Fitting a nanobody to a mixed surface on RuvC

A surface that sets greasy side chains beside positive charges asks two things of a binder: cover the nonpolar patch, and give the charges partners to replace the water they lose. This site on RuvC, the bacterial crossover junction endodeoxyribonuclease, is such a surface, with methionine, leucine and valine lying near arginines. All structures and binding effects described here are computed predictions, and none comes from an experiment.

Target sequence: MIILGIDPGTATTGFGVLKTDGKTEKYELIDWGWIKTDKDSLRENRLVTIHEEMLAILKKHKPDVLAIERLFFATNVKTAMAVSESLGVIRLAAAKQKIPVFDYAPMSIKLVVGGSGKADKILMKATVRKLLSIRAPNHKKTYFDDVCDALAVAICHHRRTVTGYTETSNTETQKTTKQKHVTRNHRKKNTETQNEITPKL

Starting nanobody (VHH): QVQLQESGGGLVQPGGSLRLSCAASGSIFSIDFMGWYRQVPGKERELVATIDDFGFKIFADSARGRFTISRGNAKNTVYLQMNNLKPEDTAVYYCWSFSESYGDVETWGQGTQVTVSS

Computed backbone of the complex, before any changes:
Amino acid sequence: MIILGIDPGTATTGFGVLKTDGKTEKYELIDWGWIKTDKDSLRENRLVTIHEEMLAILKKHKPDVLAIERLFFATNVKTAMAVSESLGVIRLAAAKQKIPVFDYAPMSIKLVVGGSGKADKILMKATVRKLLSIRAPNHKKTYFDDVCDALAVAICHHRRTVTGYTETSNTETQKTTKQKHVTRNHRKKNTETQNEITPKL
Amino acid sequence: QVQLQESGGGLVQPGGSLRLSCAASGSIFSIDFMGWYRQVPGKERELVATIDDFGFKIFADSARGRFTISRGNAKNTVYLQMNNLKPEDTAVYYCWSFSESYGDVETWGQGTQVTVSS
Repeated sequence: MIILGIDPGTATTGFGVLKTDGKTEKYELIDWGWIKTDKDSLRENRLVTIHEEMLAILKKHKPDVLAIERLFFATNVKTAMAVSESLGVIRLAAAKQKIPVFDYAPMSIKLVVGGSGKADKILMKATVRKLLSIRAPNHKKTYFDDVCDALAVAICHHRRTVTGYTETSNTETQKTTKQKHVTRNHRKKNTETQNEITPKL
Repeated sequence: QVQLQESGGGLVQPGGSLRLSCAASGSIFSIDFMGWYRQVPGKERELVATIDDFGFKIFADSARGRFTISRGNAKNTVYLQMNNLKPEDTAVYYCWSFSESYGDVETWGQGTQVTVSS
């Protein structure tokens, strides 16, 4: 299963591509980066850039799902509207490629990945690195940190929809869904339905 | 406009059990998470357990292995089964809900006292 995580923006949109086995907390980092726009360009041209580069990413990686951090309302309405336009062209790209889109609130991402709805940036970055088994890269540390938010969205999607994994601040967890049961084999037809159990658009 | 009503608190001996219930009313939106926080006087509220609308669960370390959380069929109720209670579990327990729609709305209940003493 391939999950594309997106941290939306106007000047910079972060992305991360994770491959999973669809069952465990084992992740393979396939690709990561960002879409940059020229701040001196017309807004319409910046939106074209975001849309076209998103299409290229979707065509290259052919993800099973697109996971996006939802816009959180802040006091700055002008910034919120600008990011909302970027989200619109990102969703349009996914729709053209028939890729389902899932949205997650910032608090939900922090709660699921960081163990607290108030998890700070330092904890979120450390958690993403731990889950991806990534040692701190010497000369690329700053660049990876710029996309940790996008990777956190993808991990959030996987945990909520696929693994049913429960975790707080420790490594030991209880399984909360998908308990092994004698009747599980009668639900193998529901494996196709499990793809439909993921949050729908 | 969501309102949360807790029930099931009380006094219990160490090693005992309690079941907390919470019902949400007045919700126009889907409630994505429901759960429980607790507060000891002089301290901040801390997470106990949460459950989302798909059954994904998060537990605090102090609750792990002793508490279970479940959500009713209509997804507007949440239950916390607390087993093997200890004196350090004494707190006010607050029902909590979170809707990701329309600006990430949090809602809190009035709280119910749980007291564990010999």

Residues are numbered sequentially along each chain, without an antibody numbering scheme. At the start, the binder's F33 in CDR1, F56 and I58 in CDR2, and W96, F98 and E106 in CDR3 cover a helical patch formed by the target's M107, L111 and V112. The binder's D52, D53 and E100 form salt bridges with the target's R160. Each candidate changes the running best and is compared with it.

The first candidate, F33Y in CDR1, is less likely to bind, by the model. The phenylalanine rests against the target's L111 and R160, while the tyrosine version cannot be placed reliably. The added hydroxyl may lack room or a hydrogen-bond partner there.

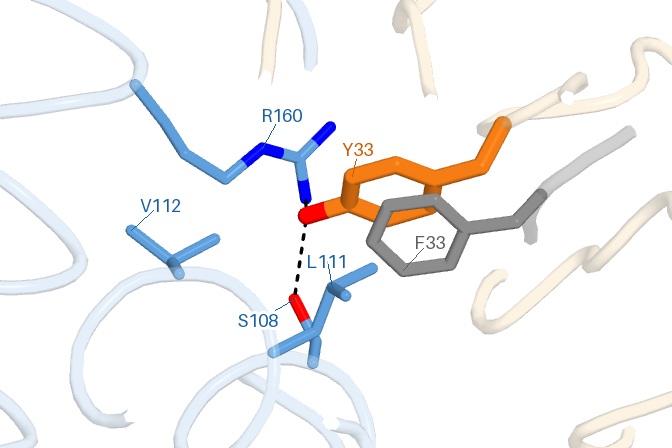
F33Y near the target's S108, L111, V112 and R160, with the old side chain gray, the new one orange and target residues blue. Each close-up shows one of several predicted models, with close polar atoms joined by dashes; the text goes by what most predictions agree on, which may be fewer bonds.

F33M with G55L ranks far lower. Flexible methionine replaces the flat ring against the target's L111 and R160, and leucine replaces a CDR2 glycine that only grazes the target's T176. No dependable complex emerges, and either change could be responsible.

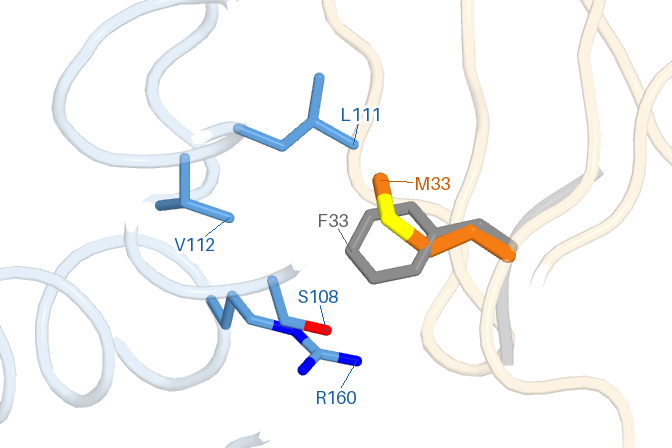
F33M laid onto the earlier design's pose, near the target's S108, L111, V112 and R160.

With I28T and F56Y, the modelled interaction gets stronger. Position 28 in CDR1 makes no lasting contact as either residue. In CDR2, F56 lies against the target's V112, R159, R160, G164 and Y165, and after the binder repositions, Y56 keeps V112 and R159. Tyrosine could suit this border between nonpolar and charged residues, but a narrower footprint does not explain the gain, and neither change is tested alone. Both are carried forward in the new running best.

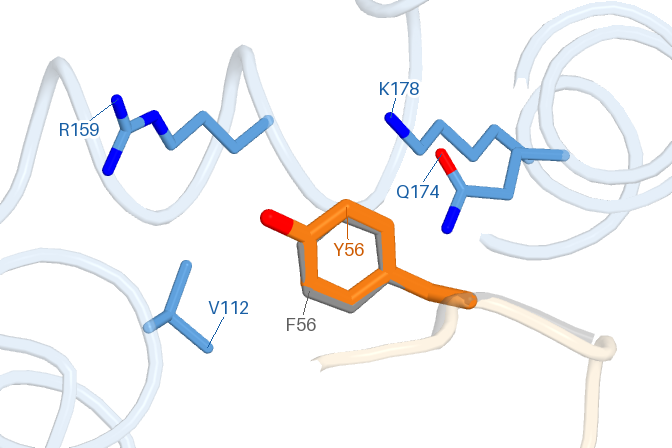
F56Y with the old binder laid onto the new pose, near the target's V112, R159, Q174 and K178.

The calculation strongly disfavors D52Q with E100Q. Both original acids pair with the target's R160, and E100 also hydrogen-bonds to the target's S108 and the backbone of A105. Glutamine can hydrogen-bond but carries no charge, so the lack of a credible pose suggests that this arginine needs negative partners.

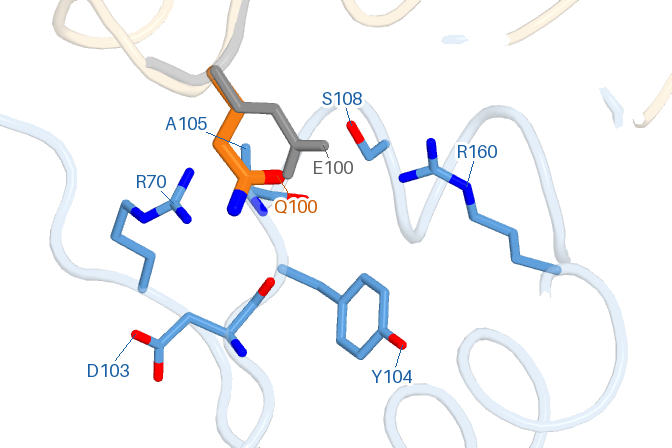
E100Q laid onto the earlier design's pose, near the target's R70, A105, S108 and R160.

Changing CDR3 by F98L, S99D and S101I gives a design expected to be a weaker binder. L98 retains the target's M107 but loses A105, position 99 stays off the target, and position 101 trades a glancing contact with K188 for others with R70 and F72. As the binder moves, its D104 leaves the target's R70 for M107, and its E100 loses the hydrogen bond to A105. These lost polar contacts may contribute.

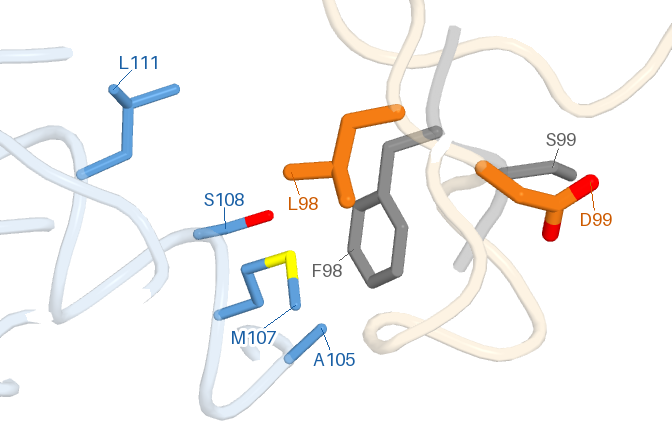
F98L and S99D near the target's A105, M107, S108 and L111.

S30Y, F54V and D104E together rank lower. Position 30 has no stable contact before or after. F54 in CDR2 leans on the target's H181 and R184, whereas the smaller valine only brushes R160, T163 and T176. The longer E104 gives up the salt bridge to the target's R70, settling against F72 and A105 through M107 and hydrogen-bonding to the M107 backbone. In the altered pose the binder's F98 also loses A105, so the new contacts apparently fail to cover the losses.

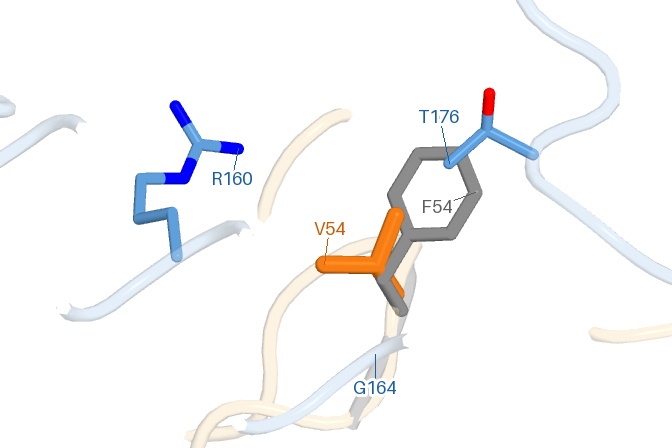
F54V with the old binder laid onto the new pose, near the target's R160, G164 and T176.

E106D alone weakens the modelled interaction. This CDR3 glutamate lies against the target's M107, which aspartate scarcely reaches in the adjusted pose. The charge is unchanged, so the missing methylene probably matters: an acidic side chain can supply nonpolar contact through its stem.

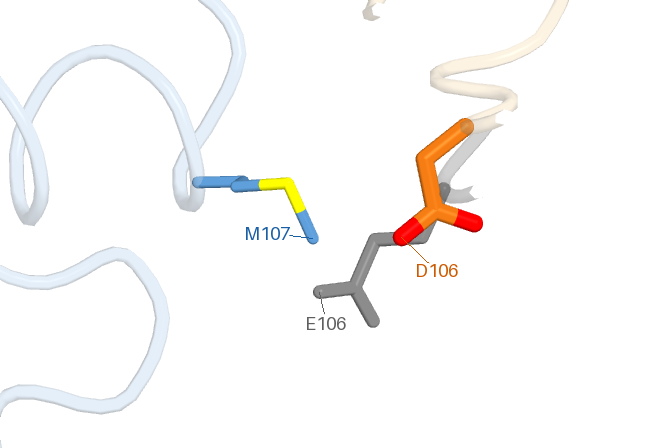
E106D beside the target's M107.

A candidate with S30D, T50Q and Y56F is much less likely to bind, by the model. S30 is off the target, T50 skims the target's L111, and Y56 meets V112 and R159. The variant has no trustworthy placement. Since the starting design accommodates F56, the bulkier glutamine near L111 or the new charge is suspect, though neither is isolated.

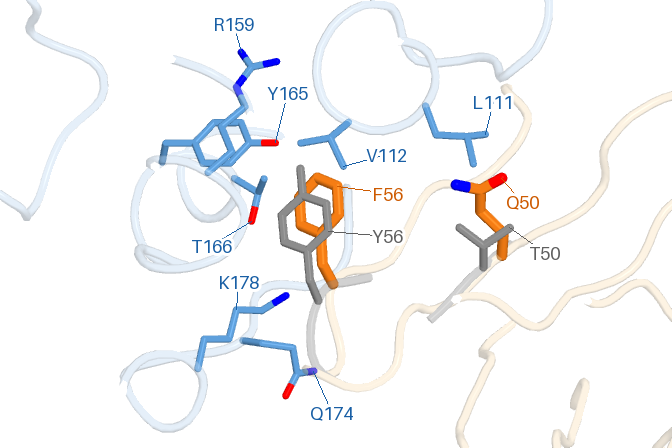
Y56F and T50Q near the target's L111, V112, R159 and Y165.

D52A, Y56F and F98Y are disfavored by the calculation. Alanine removes a salt bridge to the target's R160, F56 keeps V112 but loses R159, and Y98 exchanges A105 for S108 while holding M107. The binder resettles: its F54 gains R160 and its I58 gains G115, but F33 loses R160 and I58 loses V112. The missing acid is one plausible cause among several.

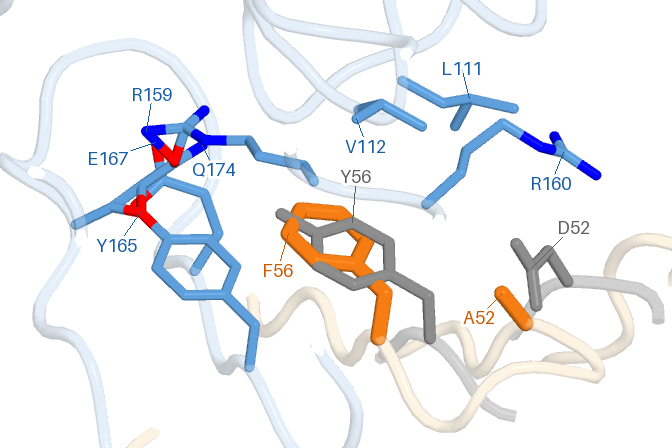
Y56F and D52A near the target's L111, V112, R159 and R160.

Pairing F33V with F98H drops the design far down the ranking. Between them, the two phenylalanines cover the target's A105, M107, L111, V112 and R160. Valine is smaller and histidine more polar, and the model finds no convincing arrangement, as might follow from poorly covering the nonpolar patch.

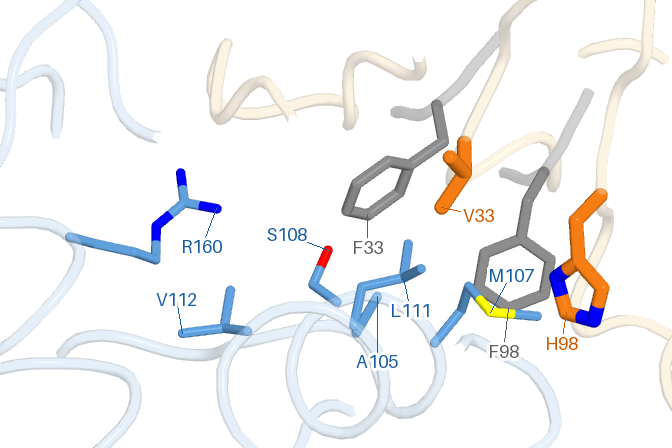
F33V and F98H near the target's A105, M107, L111, V112 and R160.

Y56H is expected to make a weaker binder. Histidine hydrogen-bonds to the backbone of the target's R159 and touches R160, but it lacks tyrosine's contact with V112, which the binder's I58 also loses as the complex rearranges. A new hydrogen bond seems not to repay the lost nonpolar contact.

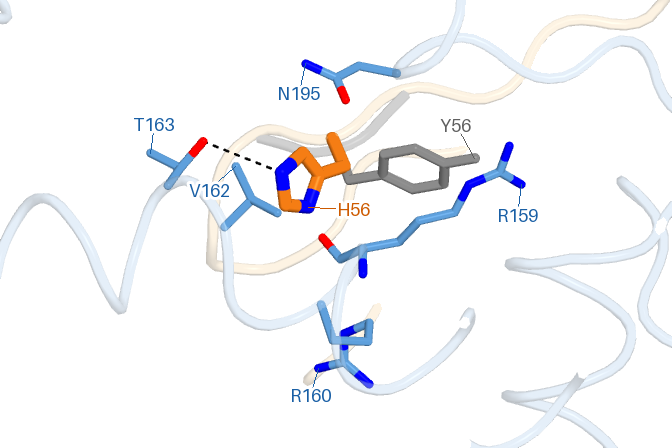
Y56H with the old binder laid onto the new pose, near the target's R159, R160, V162 and T163.

With K57P, I58G and F98A, the modelled interaction gets much weaker. K57 has no regular contact, but I58 covers the target's L111 and V112, and F98 covers A105 and M107. The changes strip away both nonpolar side chains, and proline may distort CDR2. No reliable pose is available to separate these effects.

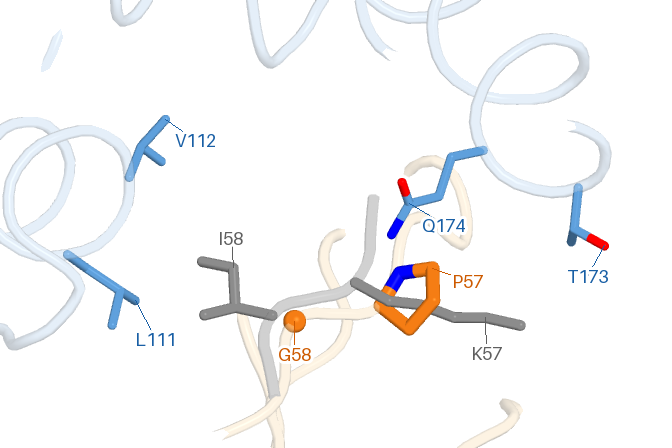
K57P and I58G laid onto the earlier design's pose, near the target's L111, V112, T173 and Q174.

The combination D32H, F98G and D104E also ranks far lower. It alters the binder's salt-bridge partners for the target's K188 and R70, at 32 and 104 respectively, and removes the ring against A105 and M107. The model cannot settle on a complex, so blame cannot be assigned to one change.

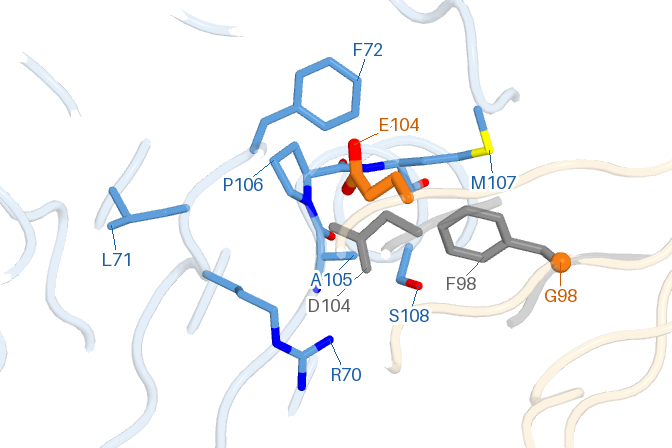
D104E and F98G laid onto the earlier design's pose, near the target's R70, F72, A105 and M107.

F98L by itself is strongly disfavored by the calculation. Leucine keeps the target's M107 and swaps A105 for S108. In the new orientation, the binder's D52 lies closer against R160, and its D104 leaves R70 to contact M107 and its backbone. Being nonpolar is apparently insufficient at 98, where phenylalanine's size and flat shape may matter. The contacts do not explain why F98L fares better alongside S99D and S101I.

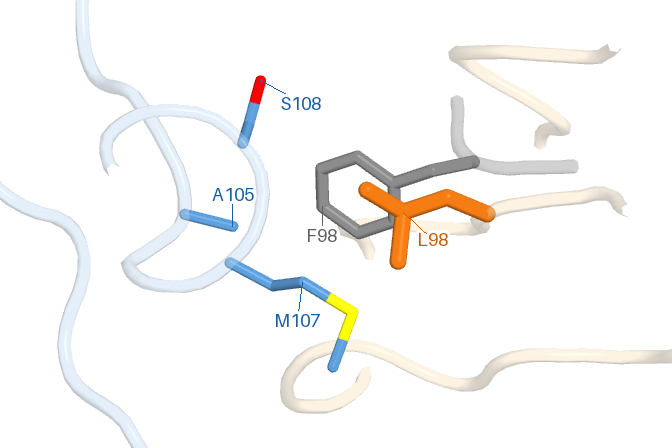
F98L near the target's A105, M107 and S108.

G55I makes the design more likely to bind, by the model. Glycine offers no persistent contact here, while isoleucine nestles against the target's R160, T161, V162 and G164, at the end of a helix. The binder shifts so that its F54 gains T161 and its I58 lets go of L111 and V112. This single change earns the credit, probably by covering previously unused surface, and it joins the running best.

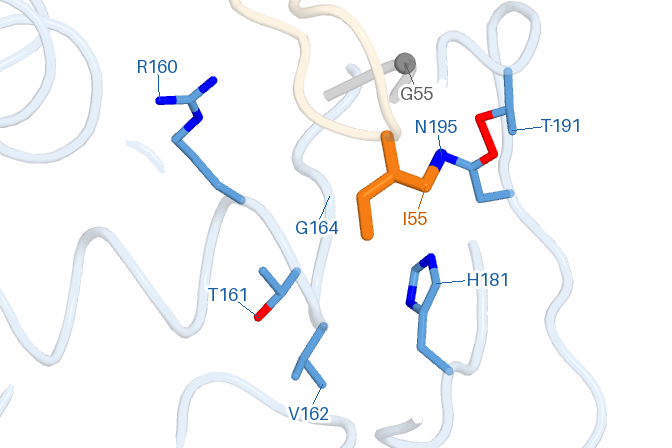
G55I with the old binder laid onto the new pose, near the target's R160, T161, V162 and G164.

Adding D32S, S99D and Y102L yields an expected stronger binder. Position 32 only grazes the target's R160 before and after, and 99 and 102 have no firm contact. The differences appear elsewhere as the binder adjusts: its D53 gains a salt bridge to R160, and its D104 trades the target's R70 for contact with M107 and a hydrogen bond to that backbone. Since the D104 trade also occurs in lower-ranking candidates, it is not a sufficient explanation. The effect may come through loop shape, and all three changes are carried forward together.

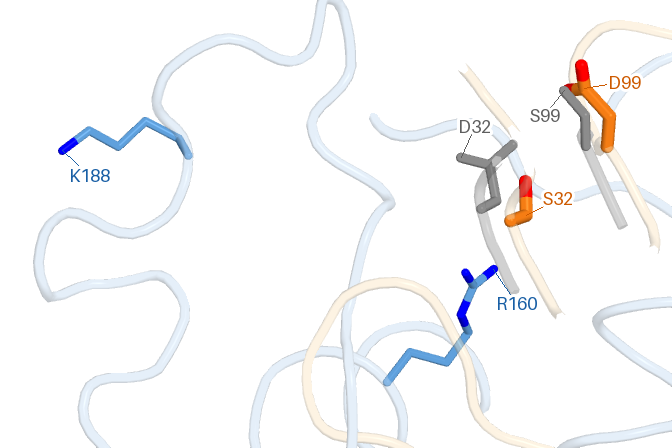
D32S and S99D near the target's R160 and K188.

D53E with I58Q leaves the ranking about the same. E53 loses the salt bridge to the target's R160, while Q58 replaces faint contacts with L111 and G115 by a hydrogen bond to the G115 backbone. With a shift in position, the binder's F54 and the backbone of I55 engage R160, but Y56 and D104 lose hydrogen bonds to the target's T166 and M107. Gains and losses seem to cancel, and the running best stands.

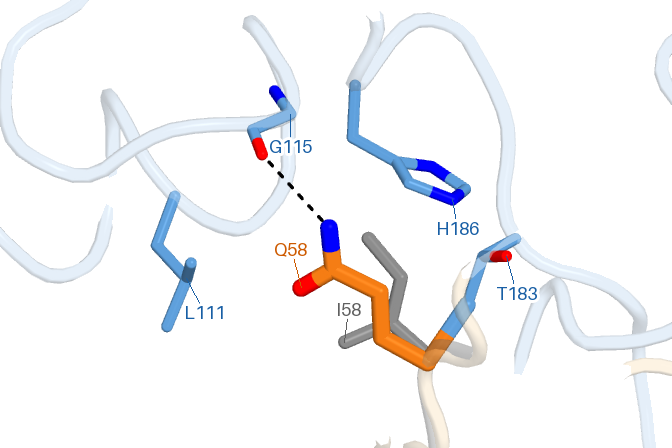
I58Q with the old binder laid onto the new pose, near the target's L111, G115, T183 and H186.

For F54L with I55L, the modelled interaction is much weaker. L54 hardly reaches the target's T161, and L55 loses isoleucine's hold on T161, V162 and G164. The displaced binder regains V112 through I58 but loses hydrogen bonds from Y56 to T166, K57 to G164 and D104 to M107. Isoleucine branches nearer the backbone than leucine and may fit better, although the lost ring at 54 could also be responsible.

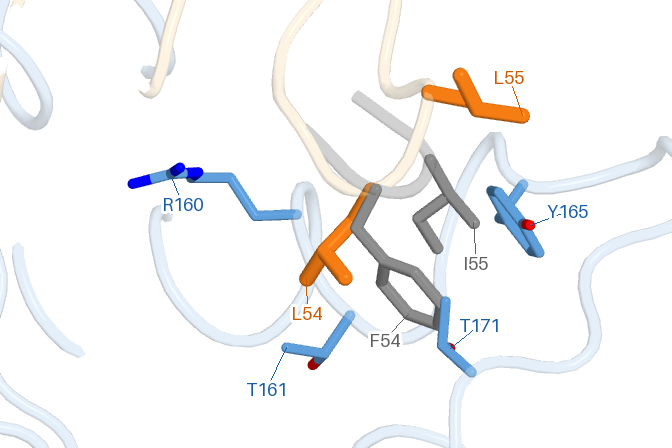
F54L and I55L with the old binder laid onto the new pose, near the target's R160, T161, Y165 and T171.

The best design overall carries I28T, D32S, G55I, F56Y, S99D and Y102L. It ranks far higher than the start, and its interface is predicted with confidence.

Final sequence: QVQLQESGGGLVQPGGSLRLSCAASGSTFSISFMGWYRQVPGKERELVATIDDFIYKIFADSARGRFTISRGNAKNTVYLQMNNLKPEDTAVYYCWSFDESLGDVETWGQGTQVTVSS

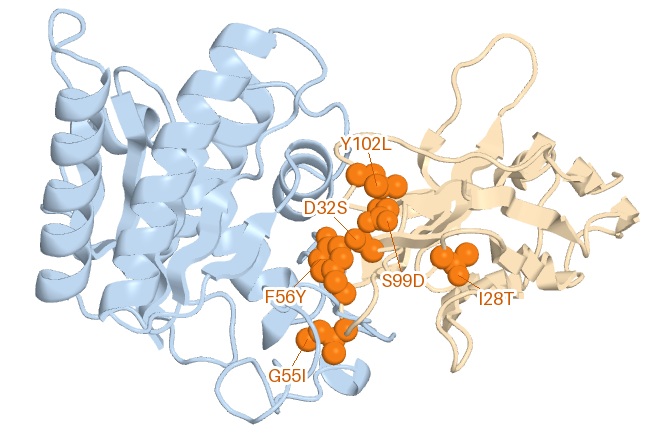
The whole final complex, with the target pale blue, the binder pale orange and side chains that differ from the start as orange spheres.

Against this target, the predictions favor phenylalanine at the binder's 33 and 98, covering the target's M107, L111 and V112, with W96 retained beside L111. They favor the full length of E106 against M107 and an acidic cluster of D52, D53 and E100 around the target's R160, though these three acids are not tested individually. In CDR2, the preferred arrangement has F54 and I55 at the target's T161 to G164, the K57 backbone hydrogen-bonded to G164, and Y56 spanning V112 to Y165 while bonding to T166. Position 58 appears more tolerant once I55 is present.

The predictions argue against tyrosine at 33, smaller side chains at 56, 98 or 106, and neutralizing D52 and E100 together. Leucine at 55 appears only in much lower-ranking combinations. They favor side chains whose shape fits the nonpolar surface, with the central arginine kept paired, over exchanging that fit for an extra hydrogen bond.